Side-chain changes in a helical minibinder against archaeal ribosomal protein uL29

An arginine on a helical face of the target, archaeal large ribosomal subunit protein uL29, stands out because both helices of the starting binder meet it. The rest of the site mixes other basic and polar residues with leucines, methionines and alanines. All structures and effects on binding described here come from a structure prediction model, and none has been tested in the laboratory.

Target sequence: MAQLKSEQIRKMSKEERNEQLKQLHETLLRQRASVAMGGAPSNPGLIKSVRQQIARILTINRMEDIKK

Starting binder sequence: SRKLRRRQRLTLRLAQRSIDQDYREVERSAARDAPRAGDGESDAIIDRQARRFQRLLDESEARVKAQVAKDAPAIAASD

Folding the sequences together gives this model.
Amino acid sequence: MAQLKSEQIRKMSKEERNEQLKQLHETLLRQRASVAMGGAPSNPGLIKSVRQQIARILTINRMEDIKK
Amino acid sequence: SRKLRRRQRLTLRLAQRSIDQDYREVERSAARDAPRAGDGESDAIIDRQARRFQRLLDESEARVKAQVAKDAPAIAASD
């Protein structure tokens, strides 16, 4: 429910997608650094959702670039 | 401590580079898949790339963790 689906992401403008990507990237970076230092992982469901959304945004951006 | 703060900075740099490498791999994979897919199959390709990205990120996380652990003995030995 809180996870954006591919259809929803495609409806966003590129600027909106890139803003989402920036926020998701910061979350992923903090989680990876914390885990590497021996910290507790954050909410596994949240991190899975973050990874999925990043991949969807990157793929959609790339597909749009190719079609232009 | 100074050594902990240095370790945190190095870990952050490794994590950033690892994520940048993963992004490039996903983008290359998407470029390979896109010419073969029609518009009606875009969601399937996107979902496949999301699963691949999760696996790449898990592997990269393990590599960063191993590199940080590899660096830690040098810091511990100096203590």

That arginine is target Arg32. The 79-residue binder lays two helices, joined by a loop, across it and the surrounding surface. Each variant carries a single change to the binder and is compared with its parent, the best design up to that point.

Once Asp39→Gln is introduced in the loop, the design is predicted to become a weaker binder. In the parent, Asp39 forms a salt bridge with target Lys67. The variant cannot be placed reliably on the target, so its contacts are unknown. Glutamine is polar but uncharged, which suggests that the negative charge opposite the lysine matters. Asp39 is retained.

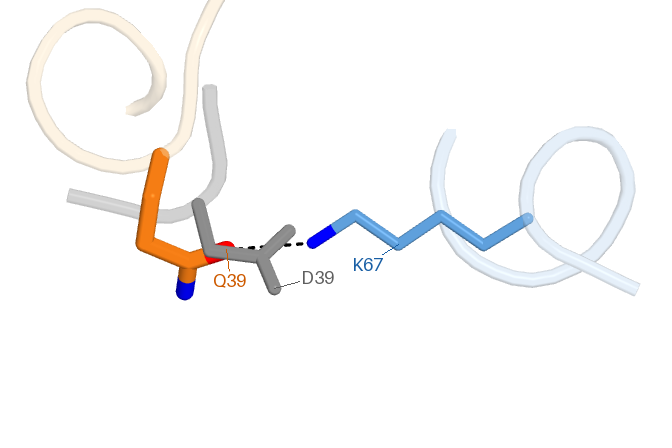
Binder change Asp39→Gln beside target Lys67, with the old side chain in gray, the new one in orange and the target residue in blue. Each close-up shows one of several predicted models, with close polar atoms joined by dashes; some don't hold up in repeat predictions, and the text doesn't count them.

With Glu61→Trp in helix 2, the binder likely ranks far below the parent. Glu61 hydrogen-bonds to target Gln31, rests against target Val35 and forms a salt bridge with target Arg51. No dependable bound structure emerges for the variant. A large, neutral indole cannot replace the salt bridge and may also crowd the site, although the two effects cannot be separated here. Glu61 stays.

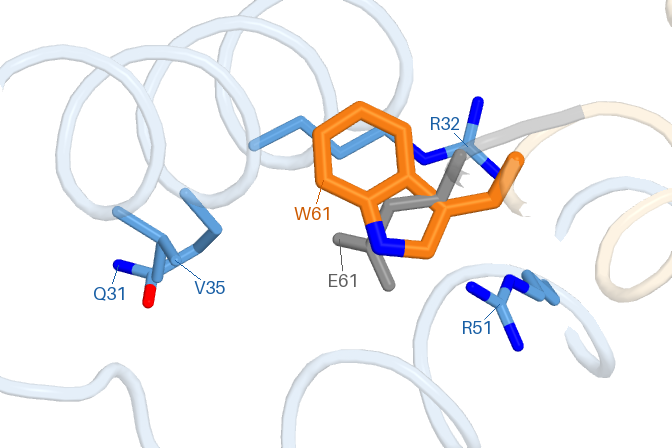
Binder change Glu61→Trp with target Gln31, Arg32, Val35 and Arg51.

If the binder takes on Ala50→Val in helix 2, its engagement with the target is predicted to be greatly enhanced. Alanine touches target Gln52, whereas valine reaches target Ala55 as well. Elsewhere, binder Ser42 gains a hydrogen bond to target Arg10. The small target alanine probably leaves room that the branched valine fills, burying more nonpolar surface. The Val50 variant becomes the parent.

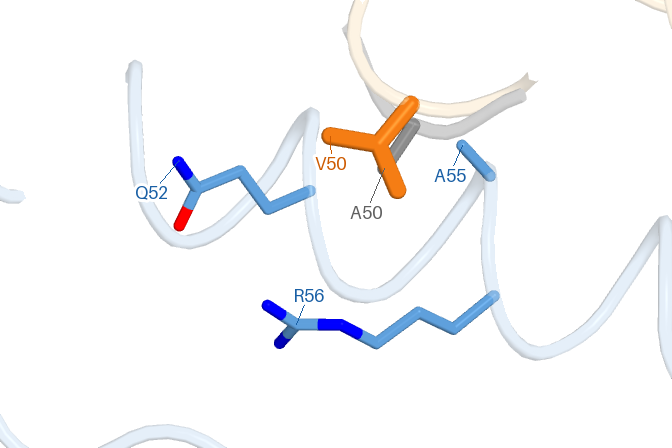
Binder change Ala50→Val with target Gln52, Ala55 and Arg56.

What Ala31→Gly in helix 1 produces, in the model, is essentially unaltered binding. Ala31 lies against target Arg62, while glycine only grazes that residue and target Ile66. Nearby, binder Ala34 picks up target Met63 and binder Pro35 picks up target Ile66. These contacts may offset the missing methyl group, or the methyl may contribute little in the first place. The parent keeps Ala31.

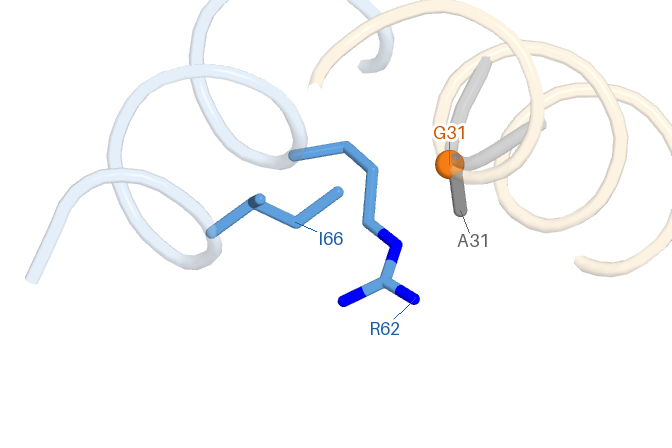
Binder change Ala31→Gly with target Arg62 and Ile66.

The Ala34→Leu variant shows poorer predicted binding. Near the end of helix 1, Ala34 touches target Ile66, and leucine extends that contact to target Arg62 and Met63. Binder Ile46 also gains target Met63, but binder Ala30 loses target Thr59. The added contacts do not explain the decline. One possibility is that the larger side chain props this end of the helix away from the target. The change is discarded.

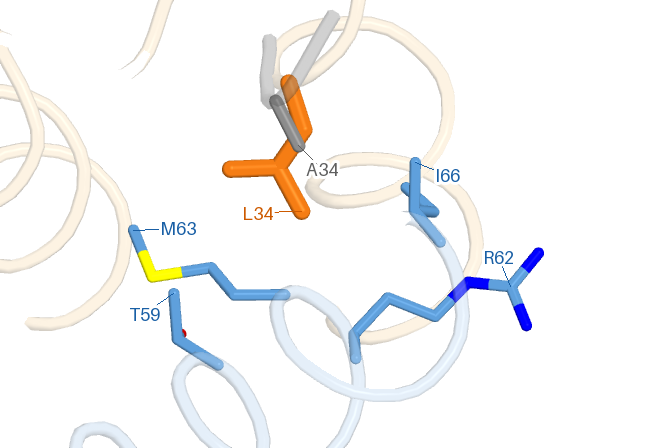
Binder change Ala34→Leu with target Thr59, Arg62, Met63 and Ile66.

Once Tyr23→Glu is introduced in helix 1, the design is expected to become a tighter binder. Tyrosine hydrogen-bonds to target His25 and lies against target His25, Ile54 and Leu58. Glutamate keeps the hydrogen bond and the Leu58 contact, while binder Asp22 loses its salt bridge with target Arg32. The contacts alone do not account for the gain. A slimmer, more flexible side chain may simply sit here more comfortably than a rigid aromatic ring. Glu23 is carried forward with Val50.

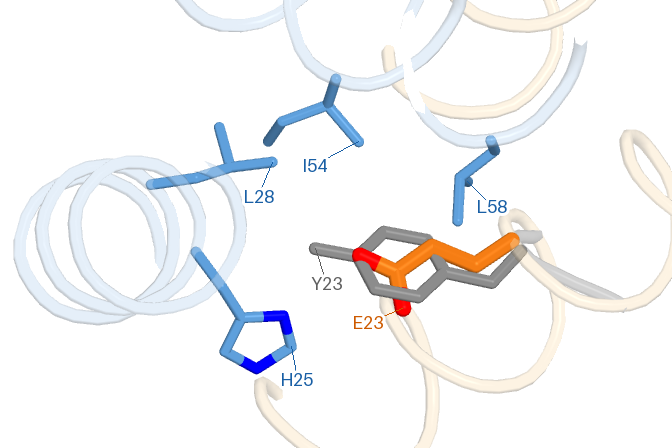
Binder change Tyr23→Glu with target His25, Leu28, Ile54 and Leu58.

With Gln54→Asp in helix 2, the binder is predicted to rank alongside the parent. Gln54 leans on target Arg51, and aspartate turns this contact into a salt bridge. At the same time, binder Glu61 loses its own salt bridge with that arginine. The arginine appears to exchange one acidic partner for another, with no net benefit. Gln54 remains.

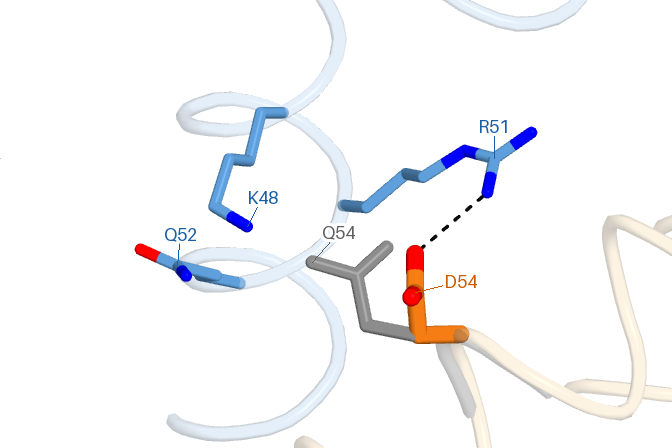
Binder change Gln54→Asp with target Lys48, Arg51 and Gln52.

If the binder takes on Gln8→Met, its modelled engagement with the target is preserved. This position lies early in helix 1, and both side chains touch target Met37. Pairing two methionines is chemically reasonable, but it brings no new partner within reach, and a contact at the edge of the interface may be too exposed to reward extra hydrophobicity. The change is not kept.

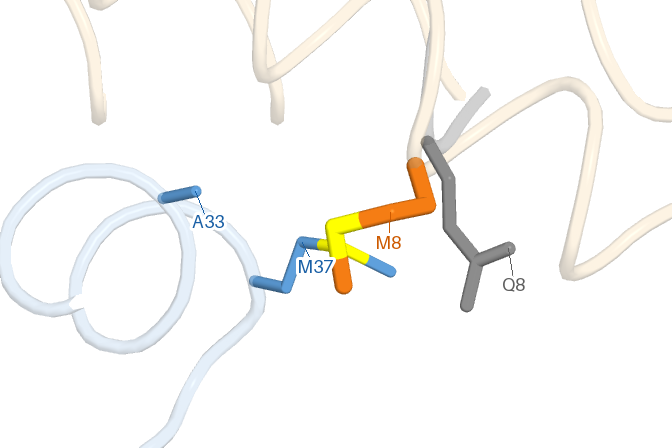
Binder change Gln8→Met with target Ala33 and Met37.

What Pro35→Arg produces is tighter predicted binding. At the end of helix 1, proline makes no persistent contact with the target. Arginine reaches target Ile66, although it also brings its positive charge near target Arg62. Binder Ser42 and Ile46 both gain contact with target Met63. The long side chain offers nonpolar surface to the isoleucine, and removing proline may let the helix end and loop settle differently. Together these effects seem to outweigh any repulsion. Arg35 joins Glu23 and Val50 in the parent.

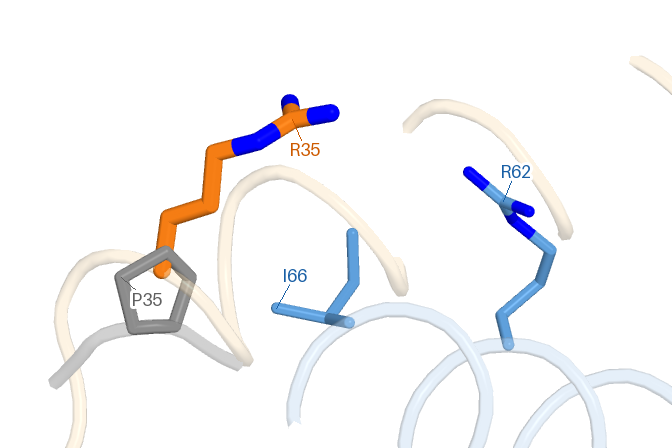
Binder change Pro35→Arg with target Arg62 and Ile66.

Under Ile19→Trp, computed affinity for the target goes down sharply. Ile19 sits midway along helix 1, nested among target His25, Leu28, Leu29 and Arg32. The model finds no trustworthy arrangement for the variant complex. Since both side chains are hydrophobic, size and shape are the likely problem: a hollow that fits isoleucine probably cannot take an indole without forcing the helices apart. Ile19 is retained.

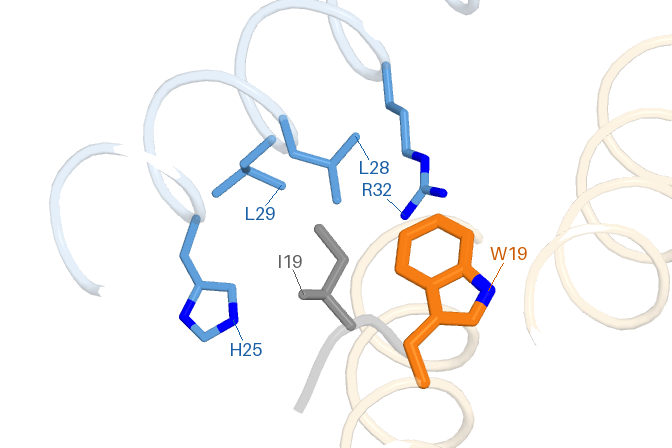
Binder change Ile19→Trp with target His25, Leu28, Leu29 and Arg32.

The Gln8→Met variant, made this time from the parent carrying Arg35, shows unchanged binding in the prediction. Glutamine and methionine again both meet target Met37. The change at the far end of helix 1 has apparently done nothing to make this position more selective, and Gln8 stays.

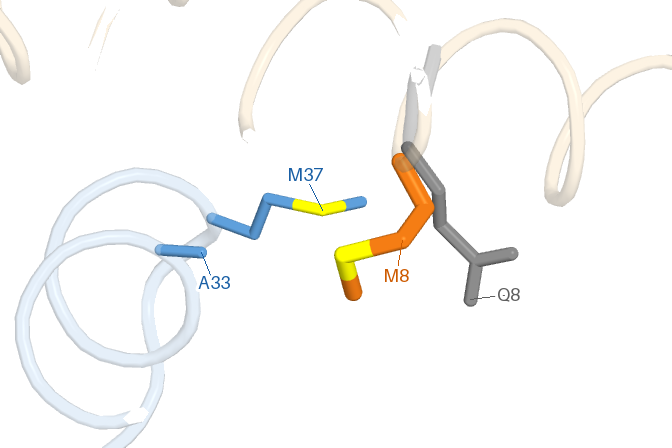
Binder change Gln8→Met in the Arg35 parent, with target Ala33 and Met37.

Once Gln8→Glu is introduced, the design is predicted to bind neither more tightly nor more weakly. Glutamate keeps the contact with target Met37 and gains no charged partner. Amide, thioether and acidic side chains thus behave alike here, which suggests that the contact relies on the methylene groups they share or carries little weight. The parent is unchanged.

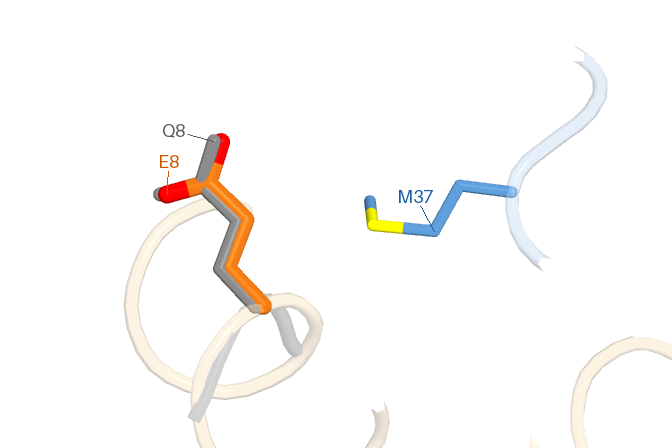
Binder change Gln8→Glu with target Met37.

With Leu12→Val in helix 1, the binder is expected to rank level with the parent. Leucine spans target Leu29 and Ala33, while the shorter valine reaches only Leu29. The alanine contact therefore seems dispensable, at least while a nonpolar side chain still meets the target leucine. Leu12 is kept.

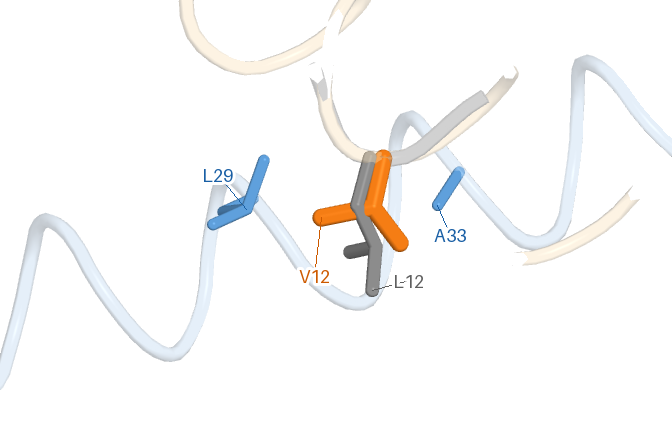
Binder change Leu12→Val with target Leu29 and Ala33.

If the binder takes on Glu23→Met, its engagement with the target is predicted to be maintained. In the current parent, Glu23 hydrogen-bonds to target His25 and touches target Ile54 and Leu58. Methionine lies against the same residues without the hydrogen bond. Around target His25, binder Asp20 gains a hydrogen bond, binder Gln16 loses one and binder Ile19 loses contact. Binder Val26 also comes to touch target Leu58. Because a neutral residue serves about as well, the earlier advantage over tyrosine more plausibly reflects a flexible, unbranched shape than negative charge. Glu23 remains.

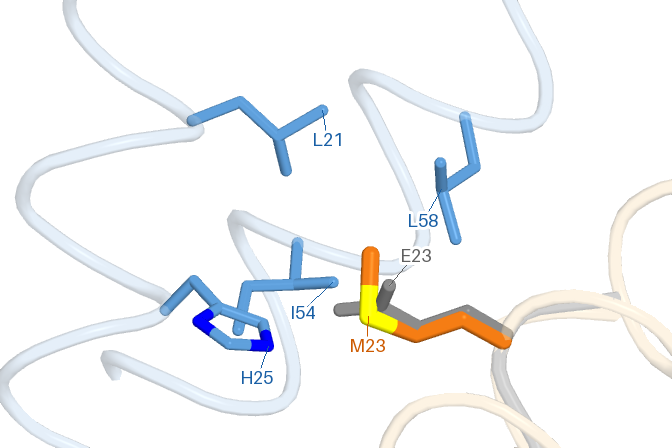
Binder change Glu23→Met with target Leu21, His25, Ile54 and Leu58.

What Gln49→Asn in helix 2 produces is unaltered binding in the model. Both amides rest against target Thr59, and asparagine adds a hydrogen bond to it. A new hydrogen bond often only replaces bonds to water, which may be why this one brings no clear gain. Gln49 is retained.

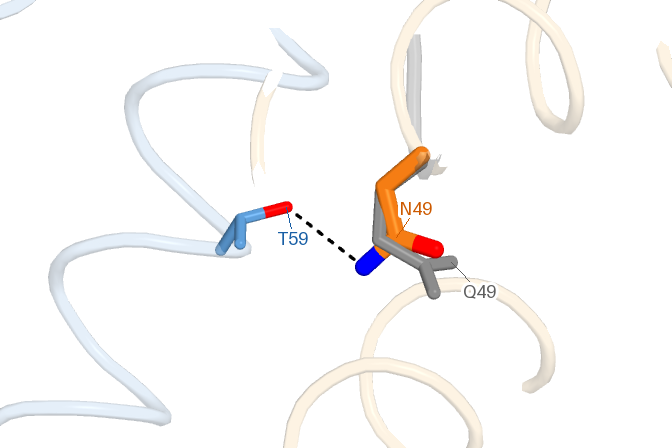
Binder change Gln49→Asn with target Thr59.

Under Val68→Asp, predicted affinity for the target holds steady. Late in helix 2, valine touches target Ala36, and aspartate touches target Met37 as well. On helix 1, binder Thr11 and Leu12 lose target Ala33, and binder Gln16 no longer lies snugly against target His25. Tolerance of a charge beside nonpolar residues suggests that position 68 stays partly exposed to solvent. The change is not adopted.

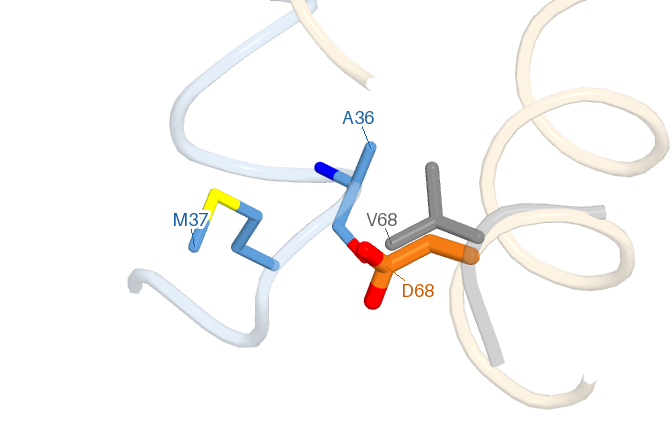
Binder change Val68→Asp with target Ala36 and Met37.

The best design of the series is Tyr23→Glu/Pro35→Arg/Ala50→Val. It is predicted to bind far better than the starting design, and its interface is modelled with confidence.

Final binder sequence: SRKLRRRQRLTLRLAQRSIDQDEREVERSAARDARRAGDGESDAIIDRQVRRFQRLLDESEARVKAQVAKDAPAIAASD

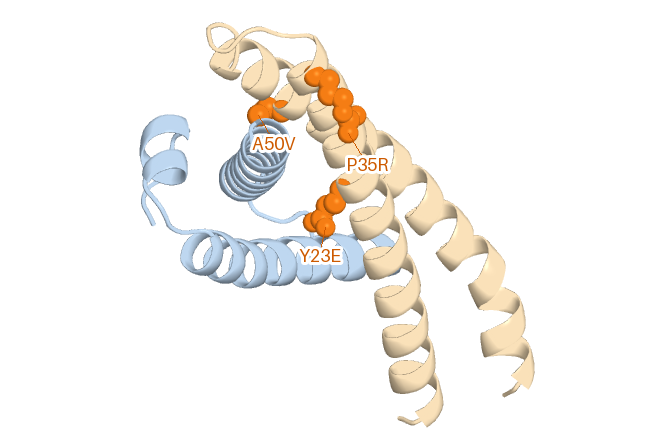
The whole final complex, with the target in pale blue, the binder in pale orange and the side chains of Tyr23→Glu/Pro35→Arg/Ala50→Val as orange spheres.

For this target, the predictions favor closely fitted aliphatic side chains at the center of the interface. Binder Ile19 sits among target His25, Leu28, Leu29 and Arg32, and binder Val50, the source of the largest gain, meets target Gln52 and Ala55. Binder Ile46, Phe53 and Leu57 extend this nonpolar surface, although no variant tests them. Acidic residues are favored at binder position 61, facing target Arg51 and Gln31, and at position 39, facing target Lys67. Binder position 23 does best with a flexible side chain such as glutamate or methionine, and position 35 prefers arginine, which reaches target Ile66, to proline.

The predictions argue against tryptophan at binder positions 19 and 61, leucine in place of the small Ala34, and a neutral amide in place of Asp39. Binder positions 8, 12, 31, 49, 54 and 68 tolerate the changes examined without benefiting from them. An extra contact, hydrogen bond or salt bridge does not by itself improve predicted binding, so each is best weighed against what the rest of the interface gives up.